# Antibody Fv against a cyanobacterial XRE family regulator

The target was an XRE family transcriptional regulator from Cyanophyceae, and the sequence used may be only one domain of it. Proteins of this family typically bind DNA through a helix-turn-helix fold. The binder was an antibody Fv, made of a heavy and a light variable domain.

Target: MLTDAPKVIRWRLREVMARKRITGRDLASALDLHETSISRLRASDTMPRLDGEQLNALCQALDCTPGDLLEYIPDDAGQGG

Starting design: VH: QVQLVQSGAEVKKPGSSVKVSCKASGGEGRSYRLSWVRQAPGQGLEWMGWIIIVLGRTNYAQKFQGRVIITADESSNTAYMELNSLKSEDTAVYYCAKSRSREDSDTLSFFFNPLEIWGQGTMVTVSS VL: DIVLTQTPLSLPVSLGDQASISCRSSQSLLSYNGENYLHWYLQKPGQSPKLLIYKASNRESGVPDRFSGSGSGTDFTLKISRVEAEDLGVYFCSQSKMPYSLTFGAGTKLELK

The two are predicted to dock like this:
């Protein structure tokens, strides 16, 4: 599990939804998607392929910032040293 | 199958306000993102804003910011568009519209779906 | 905002003619996933707009195959191979590339000569 962590960008959708108490059903409604699509999207720990407009739309629906959804994890945690 | 039914035609004086309703019936029964679009006589379509009913989130086109208020009553599946400080240029048919969920869409194409389901329109006439 | 310019604004035809309507966008509507977020609607007098073509070239369910859409990026075309009476009305293009700033073309009126 620890060895599978992303080396560059971690996807934090599940955490943001939990913190904001936004259900998969609510987000699916907001995005015109089925709940199974949201389940797949939030189950991933790696950033999905998306563009700036998609990221903006997610942030608006969730009332969050891109920094809430994405976390840079430097390679080997100590890349400066 | 979702249907959007709007309130009836209105005649208003300049400086007043109008509130148009849009009730969703049939189909999914869930709150969803609903847009308002208007069309002046002989002119094109103009997007005014949207609401995500279940989240209480709204977004307004810059032209209408400060004059439009979009609200909803989730219990009755009804959205409302209120336009204040009416002018003769606001004479138009006002539509509510939404996209349909598409099973074959990739998960991240969601916000780019076209407006597919439209209400019948509400004529608002502003005259002295 | 993304400006959509339709030409012509009026298109007189005879029934059975081929018709071609252009929509030009001020910014590319092509996404990195290869999709063009340009859509076509028909509005008949006294009616709401009806979706005909989505994502530049996909016909909506129930739309006859005499309607076809093409183009990419900034230039798009709607063609009707053989105009029928039920096709008369005003055609609009619309973009959803910027979902918080939707825009529409001014419309093309397809009418009998």
């Amino acid at each position: 599990m620890l060895t599978d962590a992303p080396k560059v960008i971690r996807w934090r959708l599940r955490e943001v939804m939990a913190r904001k108490r936004i259900t998969g059903r609510d987000l699916a409604s907001a995005l015109d998607l089925h709940e199974t699509s949201i389940s797949r999207l939030r189950a991933s720990d790696t950033m999905p392929r998306l563009d700036g407009e998609q990221l903006n739309a997610l942030c608006q629906a969730l009332d969050c910032t891109p920094g809430d959804l994405l976390e840079y994890i430097p390679d080997d945690a100590g890349q400066g040293g | 199958q979702v249907q959007l039914v709007q309130s009836g035609a209105e005649v208003k004086k300049p400086g007043s306000s109008v509130k148009v309703s849009c009730k969703a019936s049939g189909g999914e029964g869930r709150s969803y993102r609903l847009s308002w679009v208007r069309q002046a006589p002989g002119q094109g379509l103009e997007w005014m804003g949207w609401i995500i009913i279940v989240l209480g989130r709204t977004n307004y086109a810059q032209k209408f910011q400060g004059r439009v208020i979009i609200t909803a009553d989730e219990s009755s599946n009804t959205a409302y568009m209120e336009l204040n400080s009416l002018k003769s240029e606001d004479t138009a048919v006002y539509y509510c519209a939404k996209s349909r969920s598409r099973e074959d869409s990739d998960t991240l194409s969601f916000f780019f779906n076209p407006l597919e389901i439209w209400g019948q329109g509400t004529m608002v006439t502003v005259s002295s | 905002d993304i400006v959509l310019t339709q030409t012509p604004l009026s298109l007189p035809v005879s029934l059975g003619d081929q018709a071609s309507i252009s929509c030009r966008s001020s910014q590319s509507l092509l996404s990195y996933n290869g999709e063009n977020y340009l859509h076509w609607y028909l509005q008949k007098p006294g009616q709401s707009p009806k979706l005909l073509i989505y994502k530049a070239s996909n016909r909506e369910s129930g739309v006859p195959d005499r309607f076809s859409g093409s183009g990419s990026g900034t230039d798009f075309t709607l063609k009707i191979s053989r105009v029928e009476a039920e096709d008369l009305g005003v055609y609009f293009c619309s973009q959803s590339k910027m979902p918080y700033s939707l825009t529409f073309g001014a419309g093309t009126k397809l009418e009998l000569k």

The site combined helix residues, including Asp26, Ala30, Leu31, Glu53, Gln54, Ala57 and Leu58, with loop residues such as Asp32, Leu33, His34, Leu50, Asp51 and Asp63. It therefore offered a greasy patch of leucines and alanines with acidic residues around it.

Binder residues are always marked heavy or light here; a residue without either word belongs to the target. Numbering is sequential along each chain. Structures and binding outcomes alike came from a structure prediction model's assessment of the interface, and none was measured. Each trial altered the incumbent, the best design so far, and replaced it only if predicted to bind better.

## Trial 1: heavy R57T, heavy F111T, light K97R

Given heavy R57T, heavy F111T and light K97R, the model expected diminished binding, and the incumbent stayed. Heavy Arg57, in CDR-H2, had formed a salt bridge with Asp63 and a hydrogen bond to the backbone of Gln60. Heavy Phe111, in CDR-H3, had packed against Leu31 and Ala57, and light Lys97, in CDR-L3, had paired with Glu53. The variant's placement was too uncertain to read new contacts. Threonine's lack of charge at heavy 57 may have hurt, but the three substitutions cannot be separated.

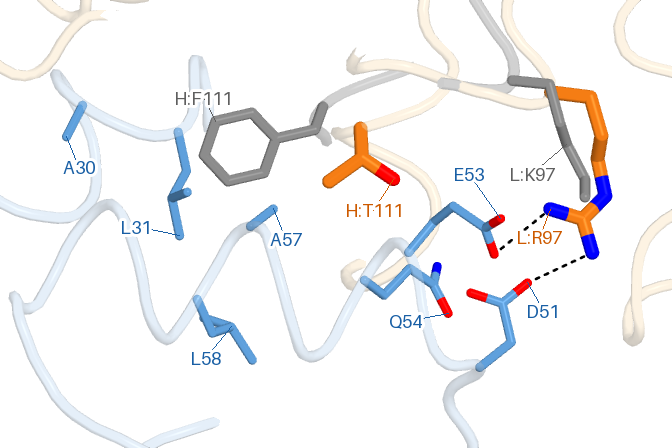
Heavy F111T and light K97R, old side chains gray and new ones orange, near target residues (blue) including Leu31, Glu53 and Ala57. In every panel, a dashed line is a polar contact in that particular model; only those that persist from model to model count as bonds in the text.

## Trial 2: heavy V54E, heavy F110W, light Y32R

The variant with heavy V54E, heavy F110W and light Y32R was predicted to lose some of its engagement with the target, so it was not adopted. Heavy Val54, in CDR-H2, had packed on Asp26. Heavy Phe110, in CDR-H3, had sat against Leu31, Leu33 and Leu58. Light Tyr32, in CDR-L1, had packed on Arg49, Leu50 and Asp51 and hydrogen-bonded to Gln54. No reliable new contacts emerged. Glutamate near Asp26 and arginine near Arg49 would each have set like charges together, a possible reason for the loss.

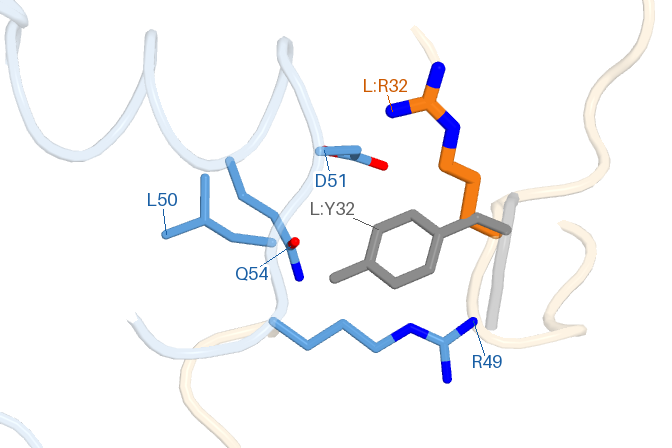
Light Y32R, laid onto the earlier design's pose, near Arg49, Leu50, Asp51 and Gln54.

## Trial 3: heavy F112Y

Carrying heavy F112Y, the binder was predicted to bind better than the incumbent, and it became the new one. Heavy Phe112, in CDR-H3, had packed on Glu53 and Gln54. Tyrosine kept the Glu53 packing and added side-chain hydrogen bonds to the backbone of Glu53 and to Asn56. The extra hydroxyl probably helped on this polar stretch. The pose also shifted: heavy Arg33 lost its salt bridge with Asp32, while heavy Ser101 gained a hydrogen bond to that residue.

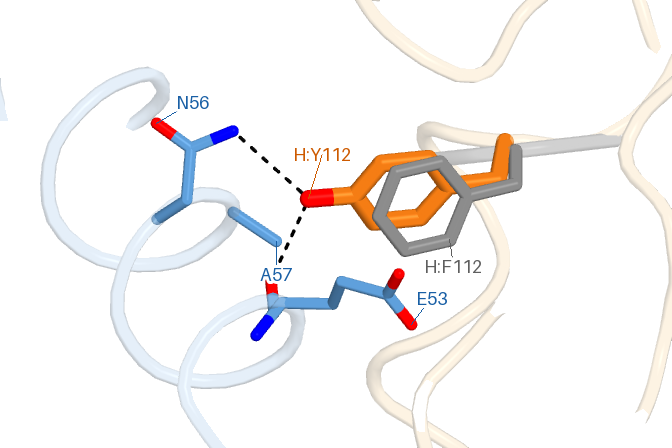
Heavy F112Y, with the old binder laid onto the new pose, near Glu53, Asn56 and Ala57.

## Trial 4: heavy S101R, heavy Y112F, light Y32S

In the modelled complex, the variant with heavy S101R, heavy Y112F and light Y32S bound less favorably than the incumbent, which was kept. Heavy Arg101, in CDR-H3, packed on Asp32 but lost serine's hydrogen bond to it. Heavy Phe112 packed on Glu53 and Gln54 without tyrosine's hydrogen bonds. Light Ser32 made only slight contact with Asp51, where tyrosine had packed on Asp51, Gly52 and Glu53. The lost polar contacts plausibly contributed, though no single substitution could be blamed.

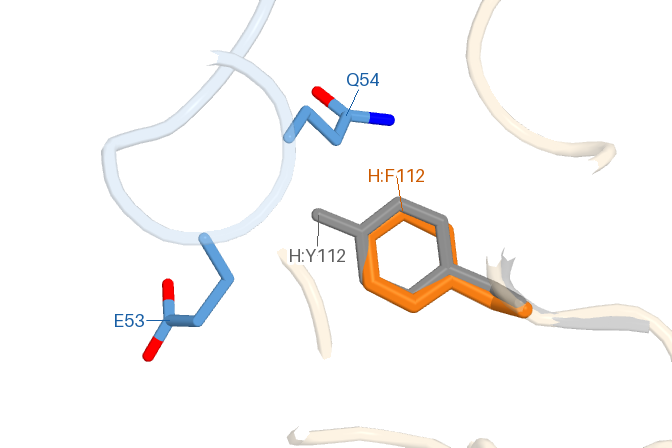
Heavy Y112F, with the old binder laid onto the new pose, near Glu53 and Gln54.

## Trial 5: heavy R102S, heavy F110N

With heavy R102S and heavy F110N in place, the incumbent was expected to be outperformed by a wide margin, and the variant replaced it. Both positions lie in CDR-H3. Heavy Arg102 had made no steady contact, whereas heavy Ser102 hydrogen-bonded to Asp32 through its backbone. Since the earlier pose shift, heavy Phe110 had made only light contact with Ala30 and Leu31; asparagine packed on Asp32 and hydrogen-bonded to its backbone. Heavy Asp106 also gained hydrogen bonds to His34. Asparagine's polarity probably suited this loop better than phenylalanine, but the pair was never split.

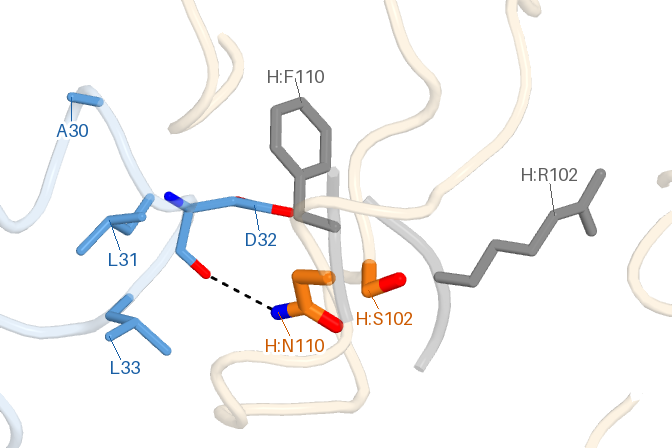
Heavy R102S and F110N near Ala30, Leu31, Asp32 and Leu33.

## Trial 6: heavy Y112L, light Y37V, light P99L

Given heavy Y112L, light Y37V and light P99L, the model expected severely diminished binding, and the incumbent remained. Heavy Tyr112 had hydrogen-bonded to Asn56 and the backbone of Glu53, and light Tyr37, in CDR-L1, to Glu53. Light Pro99, in CDR-L3, had only brushed Asn56. The new pose was not dependable. Leucine and valine cannot replace tyrosine's side-chain hydrogen bonds, a likely part of the loss, though the shares remain unknown.

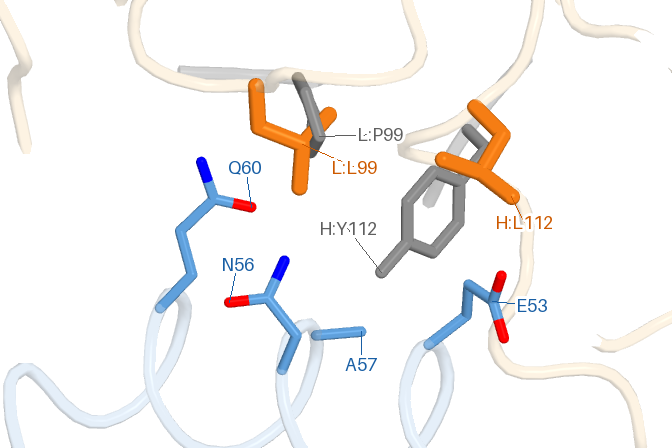
Heavy Y112L and light P99L near Glu53, Asn56, Ala57 and Gln60.

## Trial 7: light Y100L

The light Y100L variant's engagement with the target was predicted to hold roughly steady, and the incumbent was retained. Light Tyr100, in CDR-L3, had packed on Gln60, and leucine did the same. A hydrogen bond between heavy Asn59 and Gln60 disappeared. Because tyrosine's contact in this pose was packing alone, leucine could presumably supply enough of it.

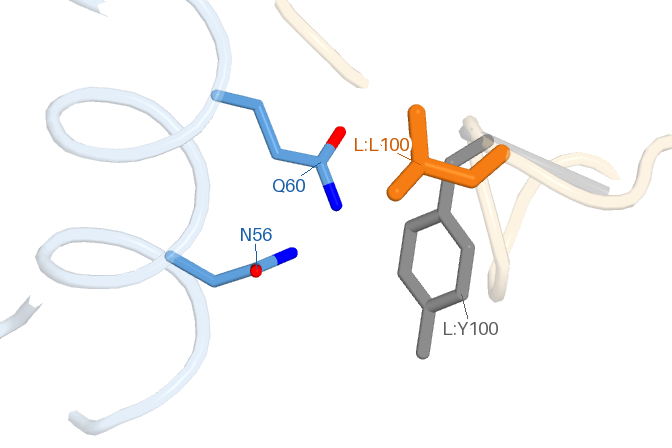
Light Y100L near Asn56 and Gln60.

## Trial 8: heavy L108F, heavy F111L

Carrying heavy L108F and heavy F111L, the binder was predicted to bind far worse than the incumbent, which stayed in place. In CDR-H3, heavy Leu108 had packed on Leu31, Leu33, Gln54 and Leu58, and heavy Phe111 on Leu31, Ala57 and Gln60. The variant's pose was unreliable. Both substitutions kept greasy side chains, so a mismatch in size or shape is a reasonable inference, with neither one isolated.

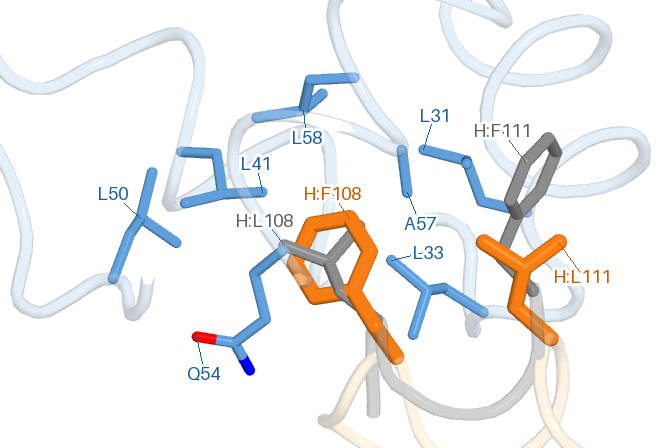
Heavy L108F and F111L near target residues including Leu31, Leu33, Ala57 and Leu58.

## Trial 9: heavy V54P, heavy D106T

In the modelled complex, the variant with heavy V54P and heavy D106T bound less favorably than the incumbent, so it was set aside. Heavy Pro54 kept the packing on Asp26 but lost Ala30. Heavy Asp106, in CDR-H3, had hydrogen-bonded to His34 and Ser37; threonine made only glancing contact there. New contacts from heavy Ser105 to Leu33 and His34 did not make up the difference. Losing the aspartate's charged, polar group may have mattered, but the trial tested both substitutions at once.

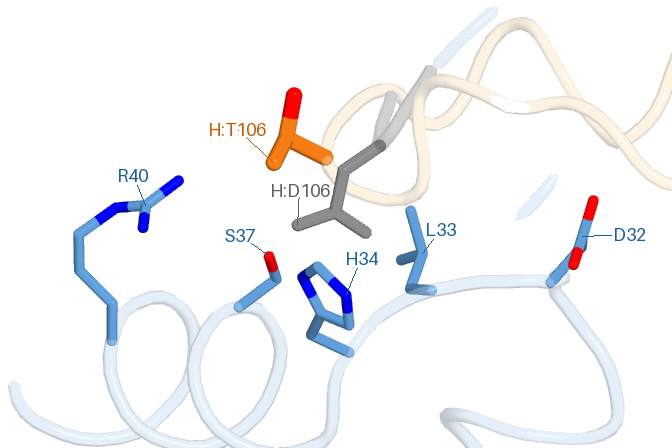
Heavy D106T near target residues including Leu33, His34 and Ser37.

## Trial 10: heavy S31T, heavy S109F, light Y32S

With heavy S31T, heavy S109F and light Y32S in place, the incumbent was expected to be outperformed, and the variant took over. Heavy residue 31, in CDR-H1, touched Ser29 only lightly before and after. Heavy Ser109, in CDR-H3, had made no steady contact, but phenylalanine packed on Gln54. Light Ser32 gave up tyrosine's packing, hydrogen-bonded to Asp51 and Glu53, and kept a backbone hydrogen bond to Glu53. A small hydroxyl probably suited these acidic neighbors, although the gain belonged to the set.

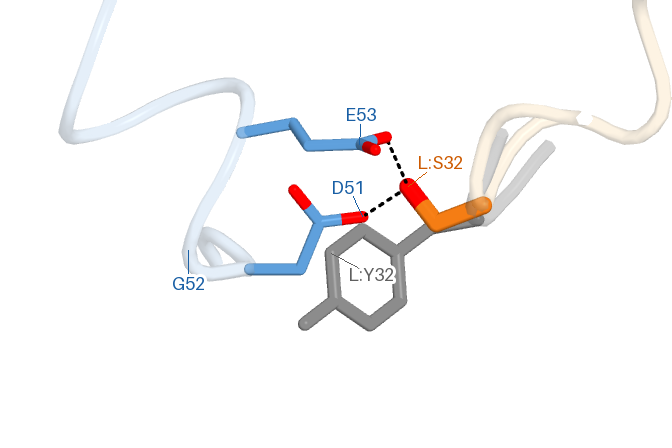
Light Y32S near Asp51, Gly52 and Glu53.

## Trial 11: heavy R57H

Given heavy R57H, the model expected binding that was about unaltered, and the incumbent was not replaced. Heavy Arg57 had formed a salt bridge with Asp63 and hydrogen bonds to Gln60. Histidine instead hydrogen-bonded to the backbone of Ala61 and packed on Leu62 and Asp63. The new contacts may have offset the lost salt bridge.

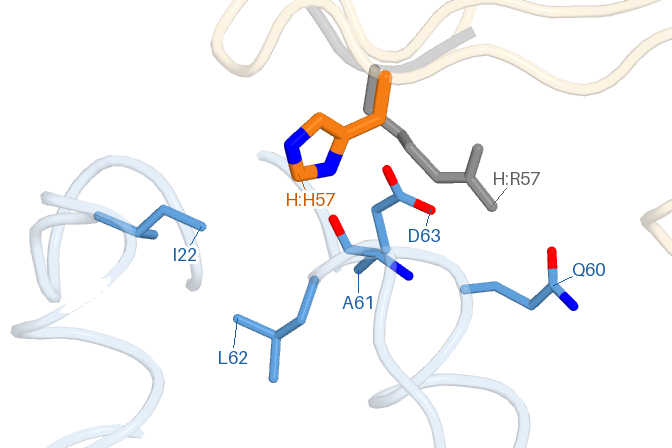
Heavy R57H near target residues including Gln60, Ala61 and Asp63.

## Trial 12: heavy D106L, heavy L108S, light K97T

The variant with heavy D106L, heavy L108S and light K97T was predicted to lose much of its engagement with the target, and the incumbent held. Heavy Leu106 exchanged the His34 contacts for packing on Ser37 and Leu41. Heavy Ser108 only grazed Leu33, where leucine had packed on Leu31, Leu33, Leu50, Gln54 and Leu58. Light Thr97 lost the salt bridge with Glu53. The pose shifted as well. Serine was probably too small and polar for the greasy patch, but the other losses came with it.

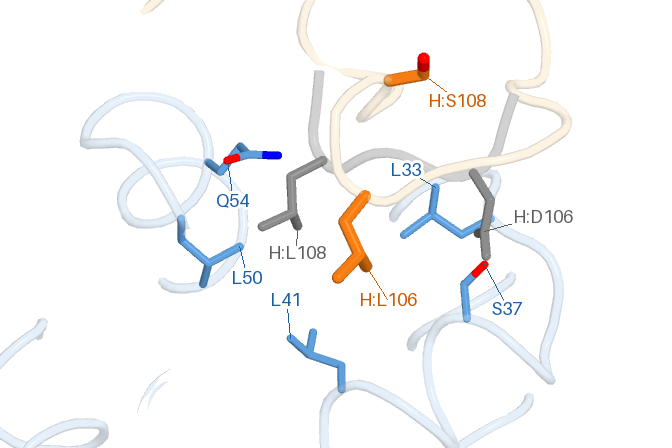
Heavy D106L and L108S, with the old binder laid onto the new pose, near target residues including Leu33, Ser37 and Leu50.

## Trial 13: heavy L55F, light S31G

Carrying heavy L55F and light S31G, the binder was predicted to bind worse than the incumbent, which was kept. Heavy Phe55, in CDR-H2, retained leucine's packing on Ile22, Asp26 and Ala30 and added Leu27. Light Gly31, in CDR-L1, lost serine's hydrogen bond to Glu53, as expected without a side chain. Heavy Arg30 also lost its salt bridge with Asp32. These losses may have outweighed the added packing.

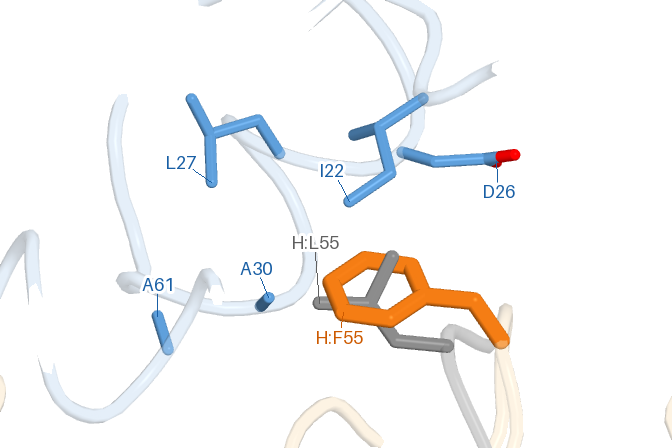
Heavy L55F near target residues including Ile22, Asp26, Leu27 and Ala30.

## Trial 14: heavy R100V, heavy S105L

In the modelled complex, the variant with heavy R100V and heavy S105L bound less favorably than the incumbent, and it was not carried forward. Both positions are in CDR-H3. Heavy residue 100 stayed at the margin of Asp32 either way. Heavy Leu105 gained packing on Asp32, Leu33 and His34, while heavy Leu108 lost Leu50. The contacts, mostly gains, did not explain the result.

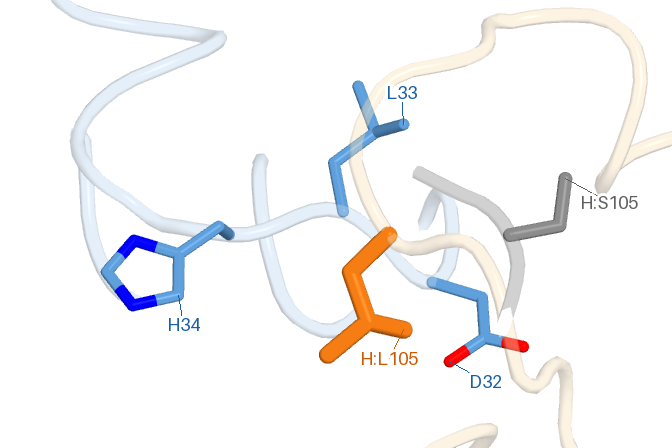
Heavy S105L, with the old binder laid onto the new pose, near Asp32, Leu33 and His34.

## Trial 15: heavy V54A, heavy L108Y

With heavy V54A and heavy L108Y in place, the incumbent was expected to remain much the better binder, and it was kept. Heavy Val54 had packed on Asp26, and heavy Leu108 on the leucine patch and Gln54. No trustworthy pose showed what replaced them. Tyrosine's larger, more polar side chain may have fitted that patch poorly, but alanine's effect was not separated.

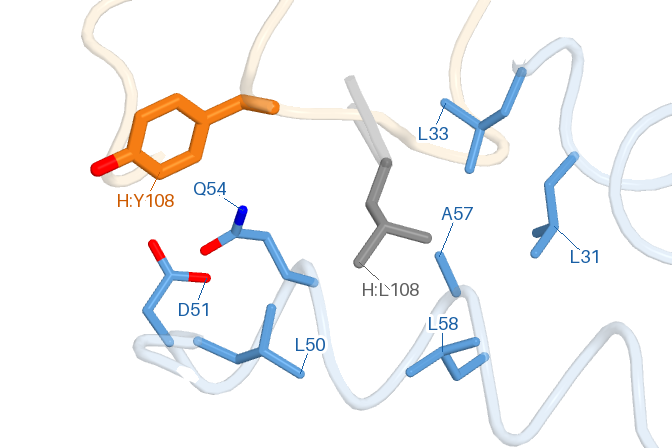
Heavy L108Y, laid onto the earlier design's pose, near target residues including Leu31, Leu33, Leu50 and Leu58.

## The final design

The variant adopted in Trial 10 finished as the overall best, predicted to bind far better than the starting design. It carried heavy S31T, R102S, S109F, F110N and F112Y, with light Y32S.

Final design: VH: QVQLVQSGAEVKKPGSSVKVSCKASGGEGRTYRLSWVRQAPGQGLEWMGWIIIVLGRTNYAQKFQGRVIITADESSNTAYMELNSLKSEDTAVYYCAKSRSSEDSDTLFNFYNPLEIWGQGTMVTVSS VL: DIVLTQTPLSLPVSLGDQASISCRSSQSLLSSNGENYLHWYLQKPGQSPKLLIYKASNRESGVPDRFSGSGSGTDFTLKISRVEAEDLGVYFCSQSKMPYSLTFGAGTKLELK

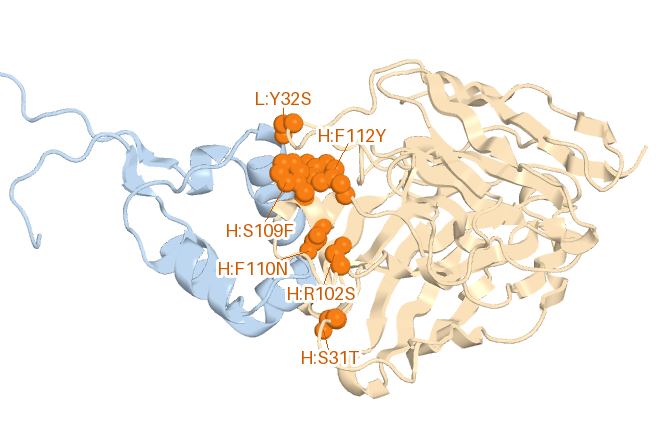
The whole final complex, target pale blue and binder pale orange, with side chains that differ from the start as orange spheres.

## What this target wants from a binder

The predictions favored a greasy center in CDR-H3. Heavy Leu108 filled the patch around Leu31, Leu33, Leu50 and Leu58, with heavy Phe111 beside it. Phenylalanine, serine and tyrosine at heavy 108, and threonine and leucine at heavy 111, all appeared in losing variants, though always alongside other substitutions.

Around that center, polar side chains were favored. Tyrosine at heavy 112 had the clearest support, since F112Y was tested alone. Asparagine at heavy 110 came with serine at heavy 102, so their shares are unknown. Aspartate at heavy 106 suited His34 and Ser37, and both replacements sat in losing sets. Serine at light 32 lost in one set and won in another, so its value probably depended on context.

Positive charge matched the acidic rim: heavy Arg30 with Asp32, light Lys97 with Glu53 and heavy Arg57 with Asp63. Heavy 57 nevertheless tolerated histidine, and light 100 tolerated leucine, with little predicted change.

The predictions advised against polar or poorly sized side chains at heavy 108, loss of the tyrosine at heavy 112 and, more tentatively, negative charge near Asp26. Extra packing alone was no guarantee of a better predicted binder, as the sets containing heavy L55F and S105L showed.